# A nanobody against LpqO, swap by swap

The surface this nanobody covers on the putative conserved lipoprotein LpqO, from Actinomycetes, is made of a helix face, neighbouring strands and nearby loops. It mixes hydrophobic side chains with polar and charged ones.

Target sequence: MATGVRAALDETATPPAEPAASAEPGIDLDTAGIDAALGTEGRNDGGIYKFSFARADEVTMDDRVLEPAMGVTTAINFQPTGGGKAAINGDFAMTHEEVQPVIQALRAGGIEIVELHNHVLEDEPRLFYLHFWANDDAVQLAQALSEAVKSHDVKPAG

Starting nanobody: EVQLVESGGGLVQPGGSLRLSCAASGRTSSLKFMAWFRQAPGQEREFVAGIDLVDGETLYADSVRGRFTNSRDNSKNTLYLQMNSLRAEDTAVYYCAANTFILKGVAGEADLYEYWGQGTLVTVSS

The predicted pose of the binder on its target:
Amino acid sequence: MATGVRAALDETATPPAEPAASAEPGIDLDTAGIDAALGTEGRNDGGIYKFSFARADEVTMDDRVLEPAMGVTTAINFQPTGGGKAAINGDFAMTHEEVQPVIQALRAGGIEIVELHNHVLEDEPRLFYLHFWANDDAVQLAQALSEAVKSHDVKPAG
Amino acid sequence: EVQLVESGGGLVQPGGSLRLSCAASGRTSSLKFMAWFRQAPGQEREFVAGIDLVDGETLYADSVRGRFTNSRDNSKNTLYLQMNSLRAEDTAVYYCAANTFILKGVAGEADLYEYWGQGTLVTVSS
């Protein structure tokens, strides 16, 4: 799972407000095609093209609201592998009812499901997290991922 | 593309033992997790025992811990459930279930499993 993203782990601070393209390595992907498929703009983070989607519903633990930064998000990463292809990984944060529709969408797009788990035992609603992986044409993967995103109750987190 | 067939059910007295088998066939190399569930009349399916096929870790429902042992024979693609010290409340249809991805902390959720056997009846009665 983690082999393709090791280099991005050292990015720790938000830079000053300037165009990300001037401060970041280039992305060898059709990012316009990916954005169109996913319906939102990604972010170039050290050469990895990233998307984050927050739960549209409120998530709590012990009556405390869990913010998206606490890992209650669907996250998708594209690492370029050449020729318009990307290795993708990430998590889908789903309610129980959303698990099977998301799995169906991912499998229809040839995306491998690696693991399904939960992060906390007492979240409300109870969330399930699905790790996925693929390496294929990035726009085709983005189209499949779009169907999975539509299958659970999330919105772009920025 | 994966088929699961349970066997070994039957009638046994309280305190007795049975060994259930689940033979997997088809694309068995794709399996990552297997489990036993049981269902008594009028009840929901209940998780009994599971095994992660990648690392061999086993897990058990509290109601069976110490009495039941999950194991496998990789050469025969067979999952076993050794059931000792059987009680009347263990009476149920026992089902084998399997998945092509790893389950962590969520193995008890019956509707997350892709493949199911037909079940084998275990009756514990004097």

All structures and binding effects here are computed, not measured. Numbering runs sequentially along each chain rather than by an antibody scheme. Each design is made from, and compared with, the best so far, called the baseline. Swaps are in the binder's CDR3 loop unless noted.

## 1. Positions 105 and 111

Q: What happens with G to L at position 105 and D to N at position 111? G105 grazes target N118 and R126, while D111 hydrogen-bonds to target H96 and has a backbone hydrogen bond with Q100.

A: Predicted affinity decreases sharply, and the binder cannot be placed reliably. The loop may need glycine's flexibility or aspartate's charge, but the two effects are not separated.

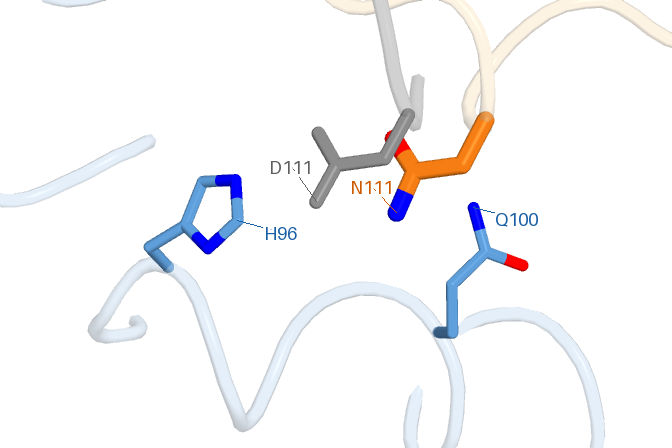
D to N at position 111 beside target H96 and Q100, with the old side chain gray, the new one orange and target residues blue. In every panel, a dashed line is a polar contact in that particular model; the text follows the consensus of the predictions, so the two can differ.

## 2. Positions 101 and 103

Q: Binder F101 rests against target I103, I113 and L116, and binder L103 also meets L116. What follows from F to E at position 101 with L to I at position 103?

A: The pair is predicted to be strongly deleterious. No dependable binding arrangement emerges. Putting a charge among hydrophobic side chains is a likely cost, though the isoleucine may contribute.

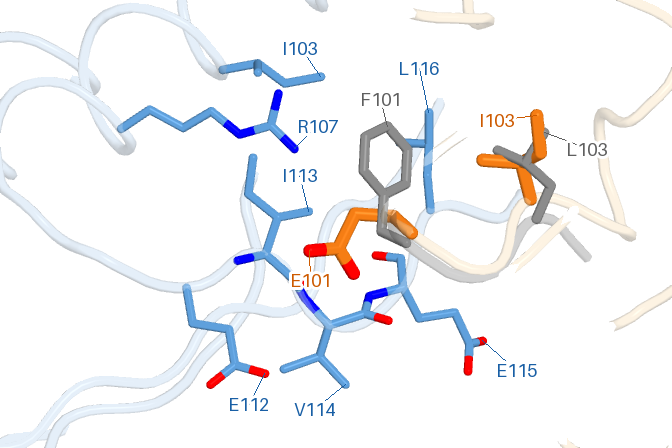
F to E at position 101 and L to I at position 103, laid onto the baseline pose, near target I103, I113 and L116.

## 3. Position 104

Q: What does K to R at position 104 do? K104 lies against target E115 and pairs its backbone with that of target L116.

A: The swap is predicted to be neutral and is not kept. Arginine preserves both contacts and also reaches target H117. The backbone hydrogen bond, available to either residue, may matter more than the side chain's tip.

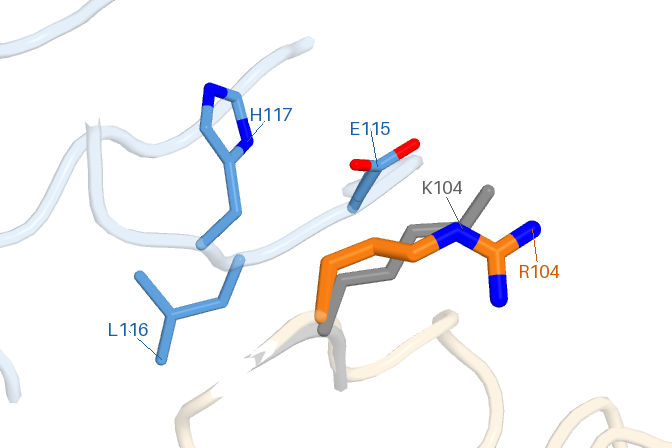
K to R at position 104, with target E115, L116 and H117.

## 4. Positions 101 and 105

Q: How does a design fare with F to V at position 101 and G to T at position 105? F101 contacts target I103, I113 and L116, and G105 brushes target N118 and R126.

A: It is predicted to weaken binding greatly, leaving the binder's placement uncertain. Valine may be too short to replace the ring, and threonine may restrict the loop.

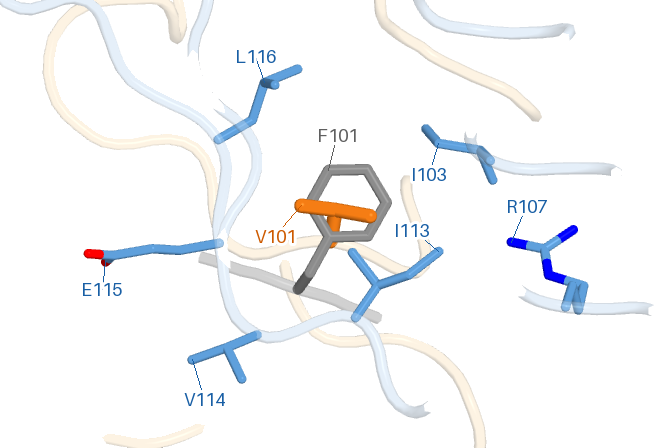
F to V at position 101, near target I103, I113 and L116.

## 5. Positions 101 and 104

Q: What about F to Y at position 101 with K to P at position 104? F101 sits on target I103, I113 and L116, while K104 touches target E115 and bonds to the L116 backbone.

A: Predicted affinity decreases steeply, with no trustworthy model of the complex. Proline lacks the backbone NH used in strand pairing, and tyrosine brings a hydroxyl to a hydrophobic site. Either could be responsible.

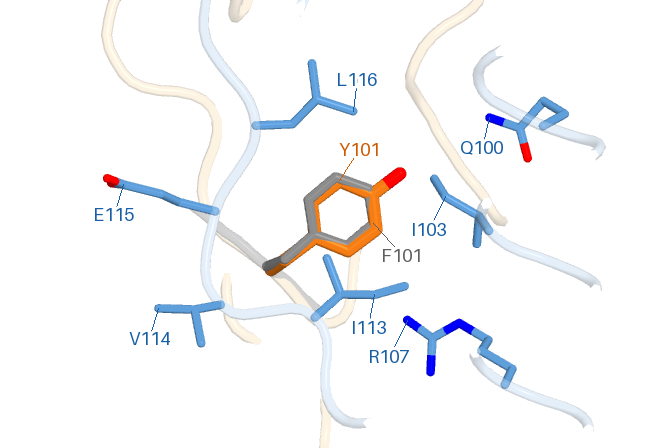
F to Y at position 101, among target residues including I103, I113 and L116.

## 6. Position 101

Q: What is the effect of F to L at position 101 alone, where the ring meets target I103, I113 and L116?

A: This swap is predicted to be highly deleterious, and the binder finds no convincing position. Leucine is also hydrophobic, so the site probably depends on phenylalanine's size and flat shape.

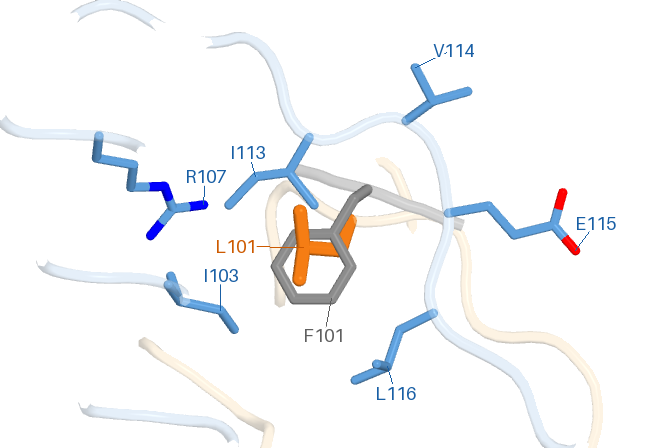
F to L at position 101, facing target I103, I113 and L116.

## 7. Position 112

Q: Binder L112 nestles against target V99, L116 and F128. What does L to F at position 112 change?

A: Predicted affinity increases, and this design becomes the baseline. F112 keeps those partners and adds target H96, so the larger ring probably fills the space between helix and strands better. The gain comes although binder E109 loses its packing against target F128, and binder D111 its hydrogen bond to H96.

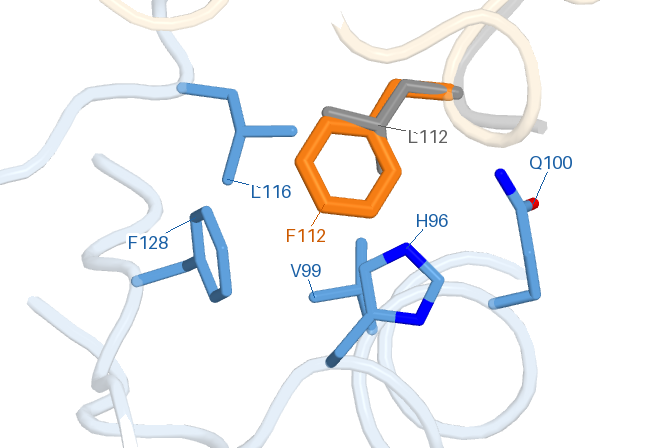
L to F at position 112, with target H96, V99, L116 and F128.

## 8. Position 114

Q: Binder E114 forms a salt bridge with target R107. What comes of E to Y at position 114?

A: The swap is predicted to weaken binding. Tyrosine lies against target I103 and R107, but that contact apparently does not repay the lost charge pair.

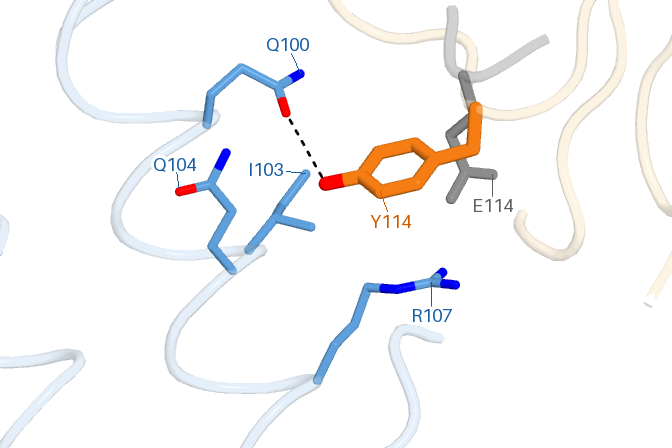
E to Y at position 114, beside target I103 and R107.

## 9. Positions 111 and 112

Q: What results from D to Y at position 111 with F to D at position 112? D111 touches target H96 and has a backbone hydrogen bond with Q100, and F112 contacts target H96, V99, L116 and F128.

A: Predicted affinity decreases greatly. Y111 retains its predecessor's contacts, but D112 reaches only L116, while binder E109 regains target F128. Losing the ring from a hydrophobic site is the likelier cause.

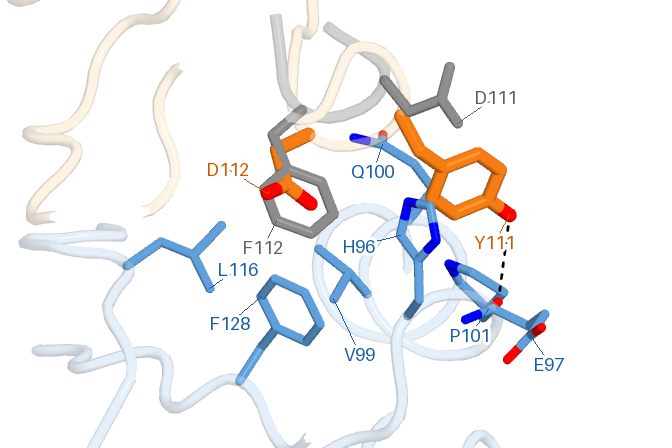
D to Y at position 111 and F to D at position 112, near target H96, V99, Q100, L116 and F128.

## 10. Positions 101 and 109

Q: In this baseline, F101 touches target I103, I113, V114 and L116, and E109 only skims target H96 and F128. How do F to L at position 101 and E to S at position 109 fare?

A: Together they are predicted to be severely deleterious, and no reliable complex results. Leucine did this alone in design 6, so little can be inferred about serine.

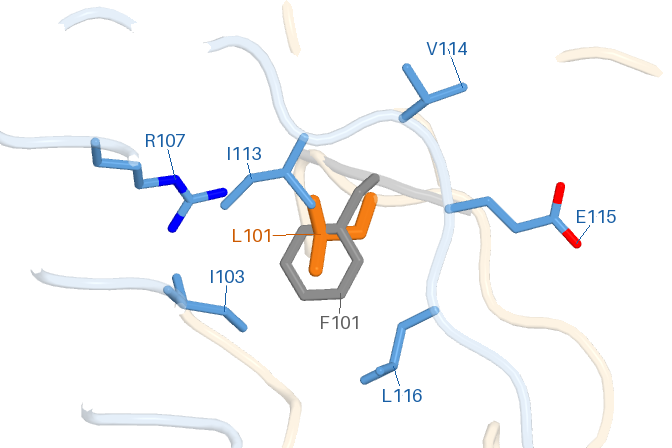
F to L at position 101, with target I103, I113, V114 and L116.

## 11. Position 103

Q: Binder L103 leans on target L116. What happens with L to Y at position 103?

A: The swap is predicted to weaken binding substantially. Tyrosine still touches L116, but neighbouring binder I102 loses contact with target E115. The bulkier ring may shift this strand-paired segment, though the contacts hardly explain so large an effect.

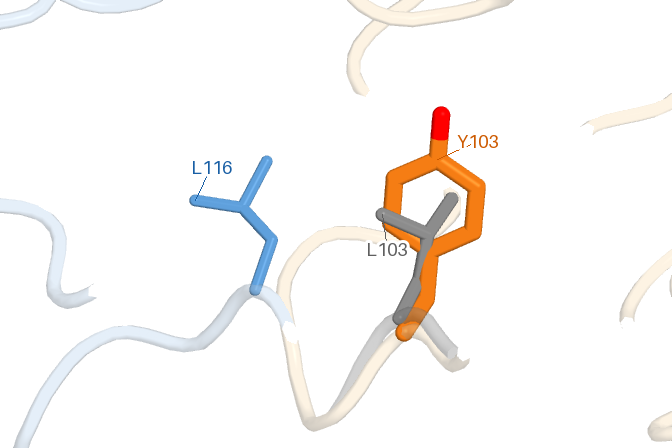
L to Y at position 103, next to target L116.

## 12. Positions 101 and 109

Q: What do F to I at position 101 and E to F at position 109 do together? F101 meets target I103, I113, V114 and L116, while E109 grazes target H96 and F128.

A: Predicted affinity decreases. I101 touches target I113, E115 and L116 but loses V114 and the helix residue I103. F109 settles against target F128, and binder D111 recovers its hydrogen bond to H96. These gains may partly offset a poorer fit at position 101.

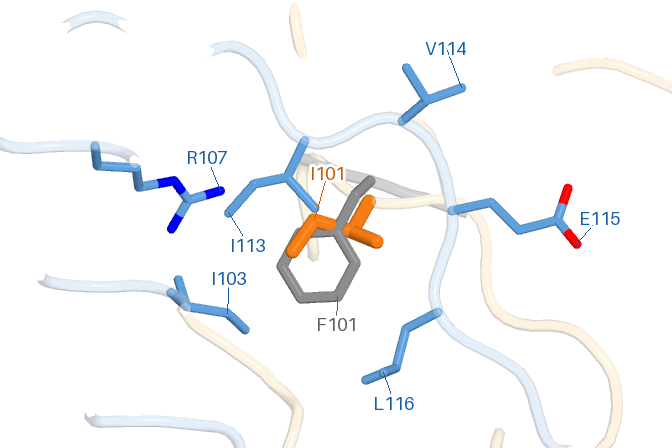
F to I at position 101, near target I103, I113, E115 and L116.

## 13. Position 112

Q: What does F to D at position 112 do by itself, where the ring contacts target H96, V99, L116 and F128?

A: It is predicted to be strongly deleterious. Aspartate keeps only L116, and target H96 loses contact with binder D111 while gaining binder E109. A small, charged side chain probably leaves this hydrophobic site underfilled, which could also account for design 9.

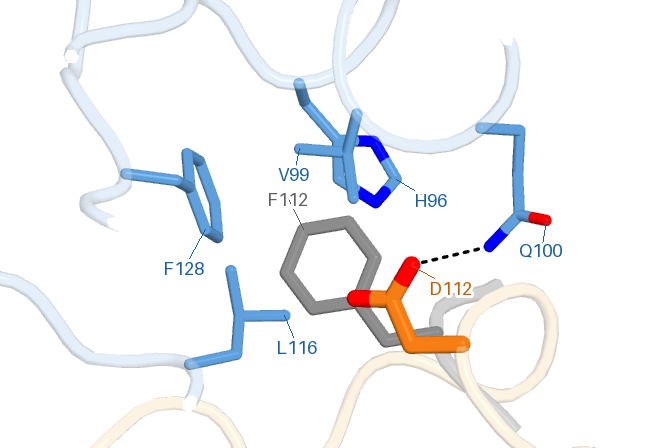
F to D at position 112, with target H96, V99, L116 and F128.

## 14. Position 109

Q: Binder E109 makes only glancing contact with target H96 and F128. What follows from E to R at position 109?

A: Predicted affinity decreases, even though arginine lies more fully against both. The contacts do not explain this, but a positive charge may be unwelcome near target R126, which paired with E109 in the starting design.

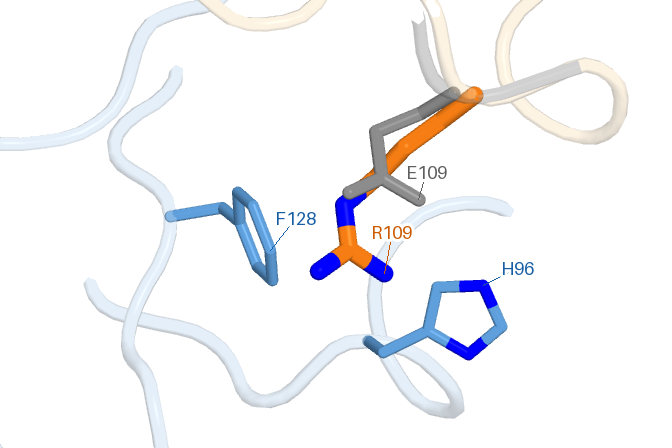
E to R at position 109, beside target H96 and F128.

## 15. Position 101

Q: How does F to M at position 101 turn out, given the ring's contacts with target I103, I113, V114 and L116?

A: Methionine is predicted to weaken binding greatly, although it retains all those partners except V114. A flexible chain can apparently reach much the same residues without fitting them as a rigid ring does.

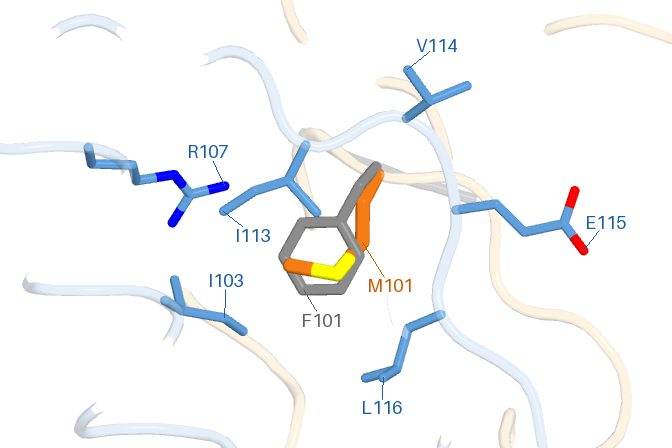
F to M at position 101, facing target I103, I113, V114 and L116.

## 16. Positions 109 and 114

Q: What comes of E to Y at position 109 with E to D at position 114? E109 brushes target H96 and F128, and E114 forms a salt bridge with target R107.

A: The pair is predicted to be beneficial and is carried forward in the new baseline. Y109 rests against H96 and F128, D114 keeps the salt bridge, and binder D111 regains its hydrogen bond to H96. Aromatic packing plausibly helps, but neither swap is tested alone.

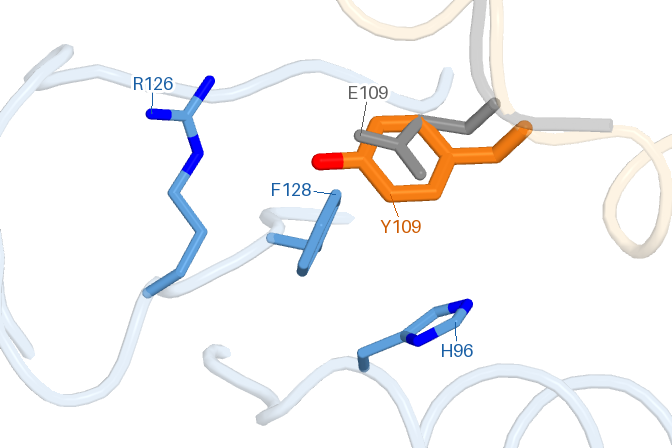
E to Y at position 109, with target H96, R126 and F128.

## 17. Positions 58 and 104

Q: What about T to I at position 58, in CDR2, with K to R at position 104? T58 has no consistent target contact, while K104 touches target E115 and bonds to the L116 backbone.

A: Predicted affinity is essentially unchanged, so the baseline stands. I58 likewise finds no lasting partner, and R104 adds target H117 to the existing contacts without evident benefit.

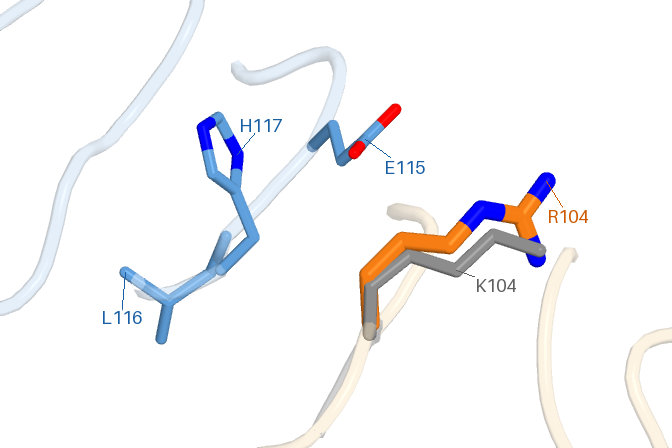
K to R at position 104, near target E115, L116 and H117.

## 18. Position 104

Q: On this baseline, what does K to R at position 104 do alone, where lysine meets target E115 and the L116 backbone?

A: It is predicted to be neutral, and lysine stays. Arginine holds both contacts and adds a salt bridge with E115. That pairing may gain little over leaving both charges in water.

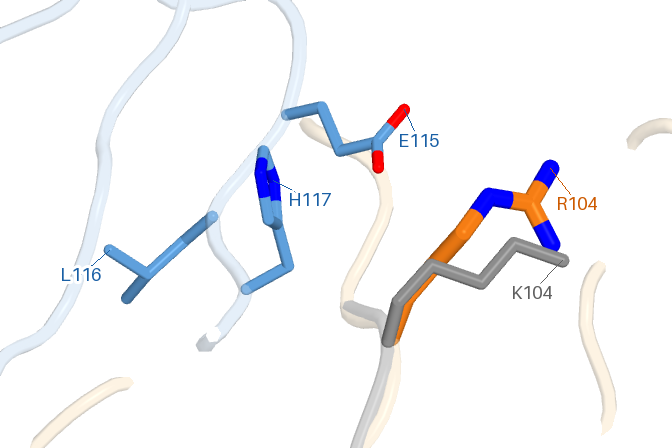
K to R at position 104, alongside target E115, L116 and H117.

## What this target wants

The best overall is design 16, with a large increase in predicted affinity over the start. It carries L to F at position 112, E to Y at position 109 and E to D at position 114.

Final sequence: EVQLVESGGGLVQPGGSLRLSCAASGRTSSLKFMAWFRQAPGQEREFVAGIDLVDGETLYADSVRGRFTNSRDNSKNTLYLQMNSLRAEDTAVYYCAANTFILKGVAGYADFYDYWGQGTLVTVSS

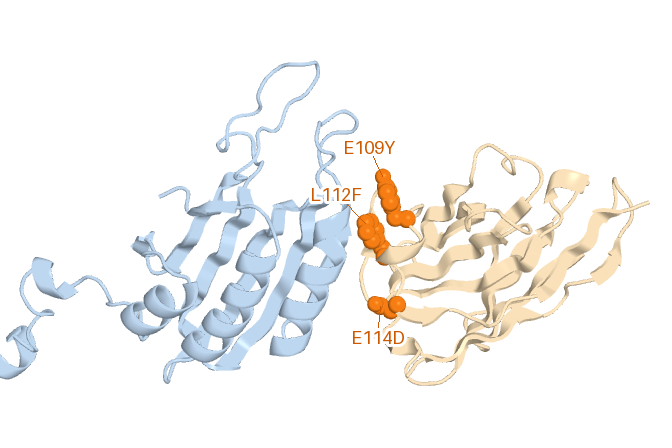
The final complex, with the target pale blue, the binder pale orange and the side chains that differ from the start as orange spheres.

The predictions favor a CDR3 that pairs its backbone, at I102 and K104, with the target strand at V114 and L116. Hydrophobic side chains surround this pairing. Binder F101 spans target I103 and the strand, binder F112 sits among target H96, V99, L116 and F128, and binder L103 and V106 also cover L116.

At the edges, the predictions favor an acidic residue at binder position 114 facing target R107, with D114 and Y109 the best combination tried. Binder T100 and D111 supply hydrogen bonds to the helix, and position 104 accepts lysine or arginine.

The predictions argue against replacing F101, even with another hydrophobic residue, and against aspartate at position 112, tyrosine at 103 or 114, and arginine at 109. Proline at 104 and larger residues at 105 are suspect too, though they appear only alongside other swaps.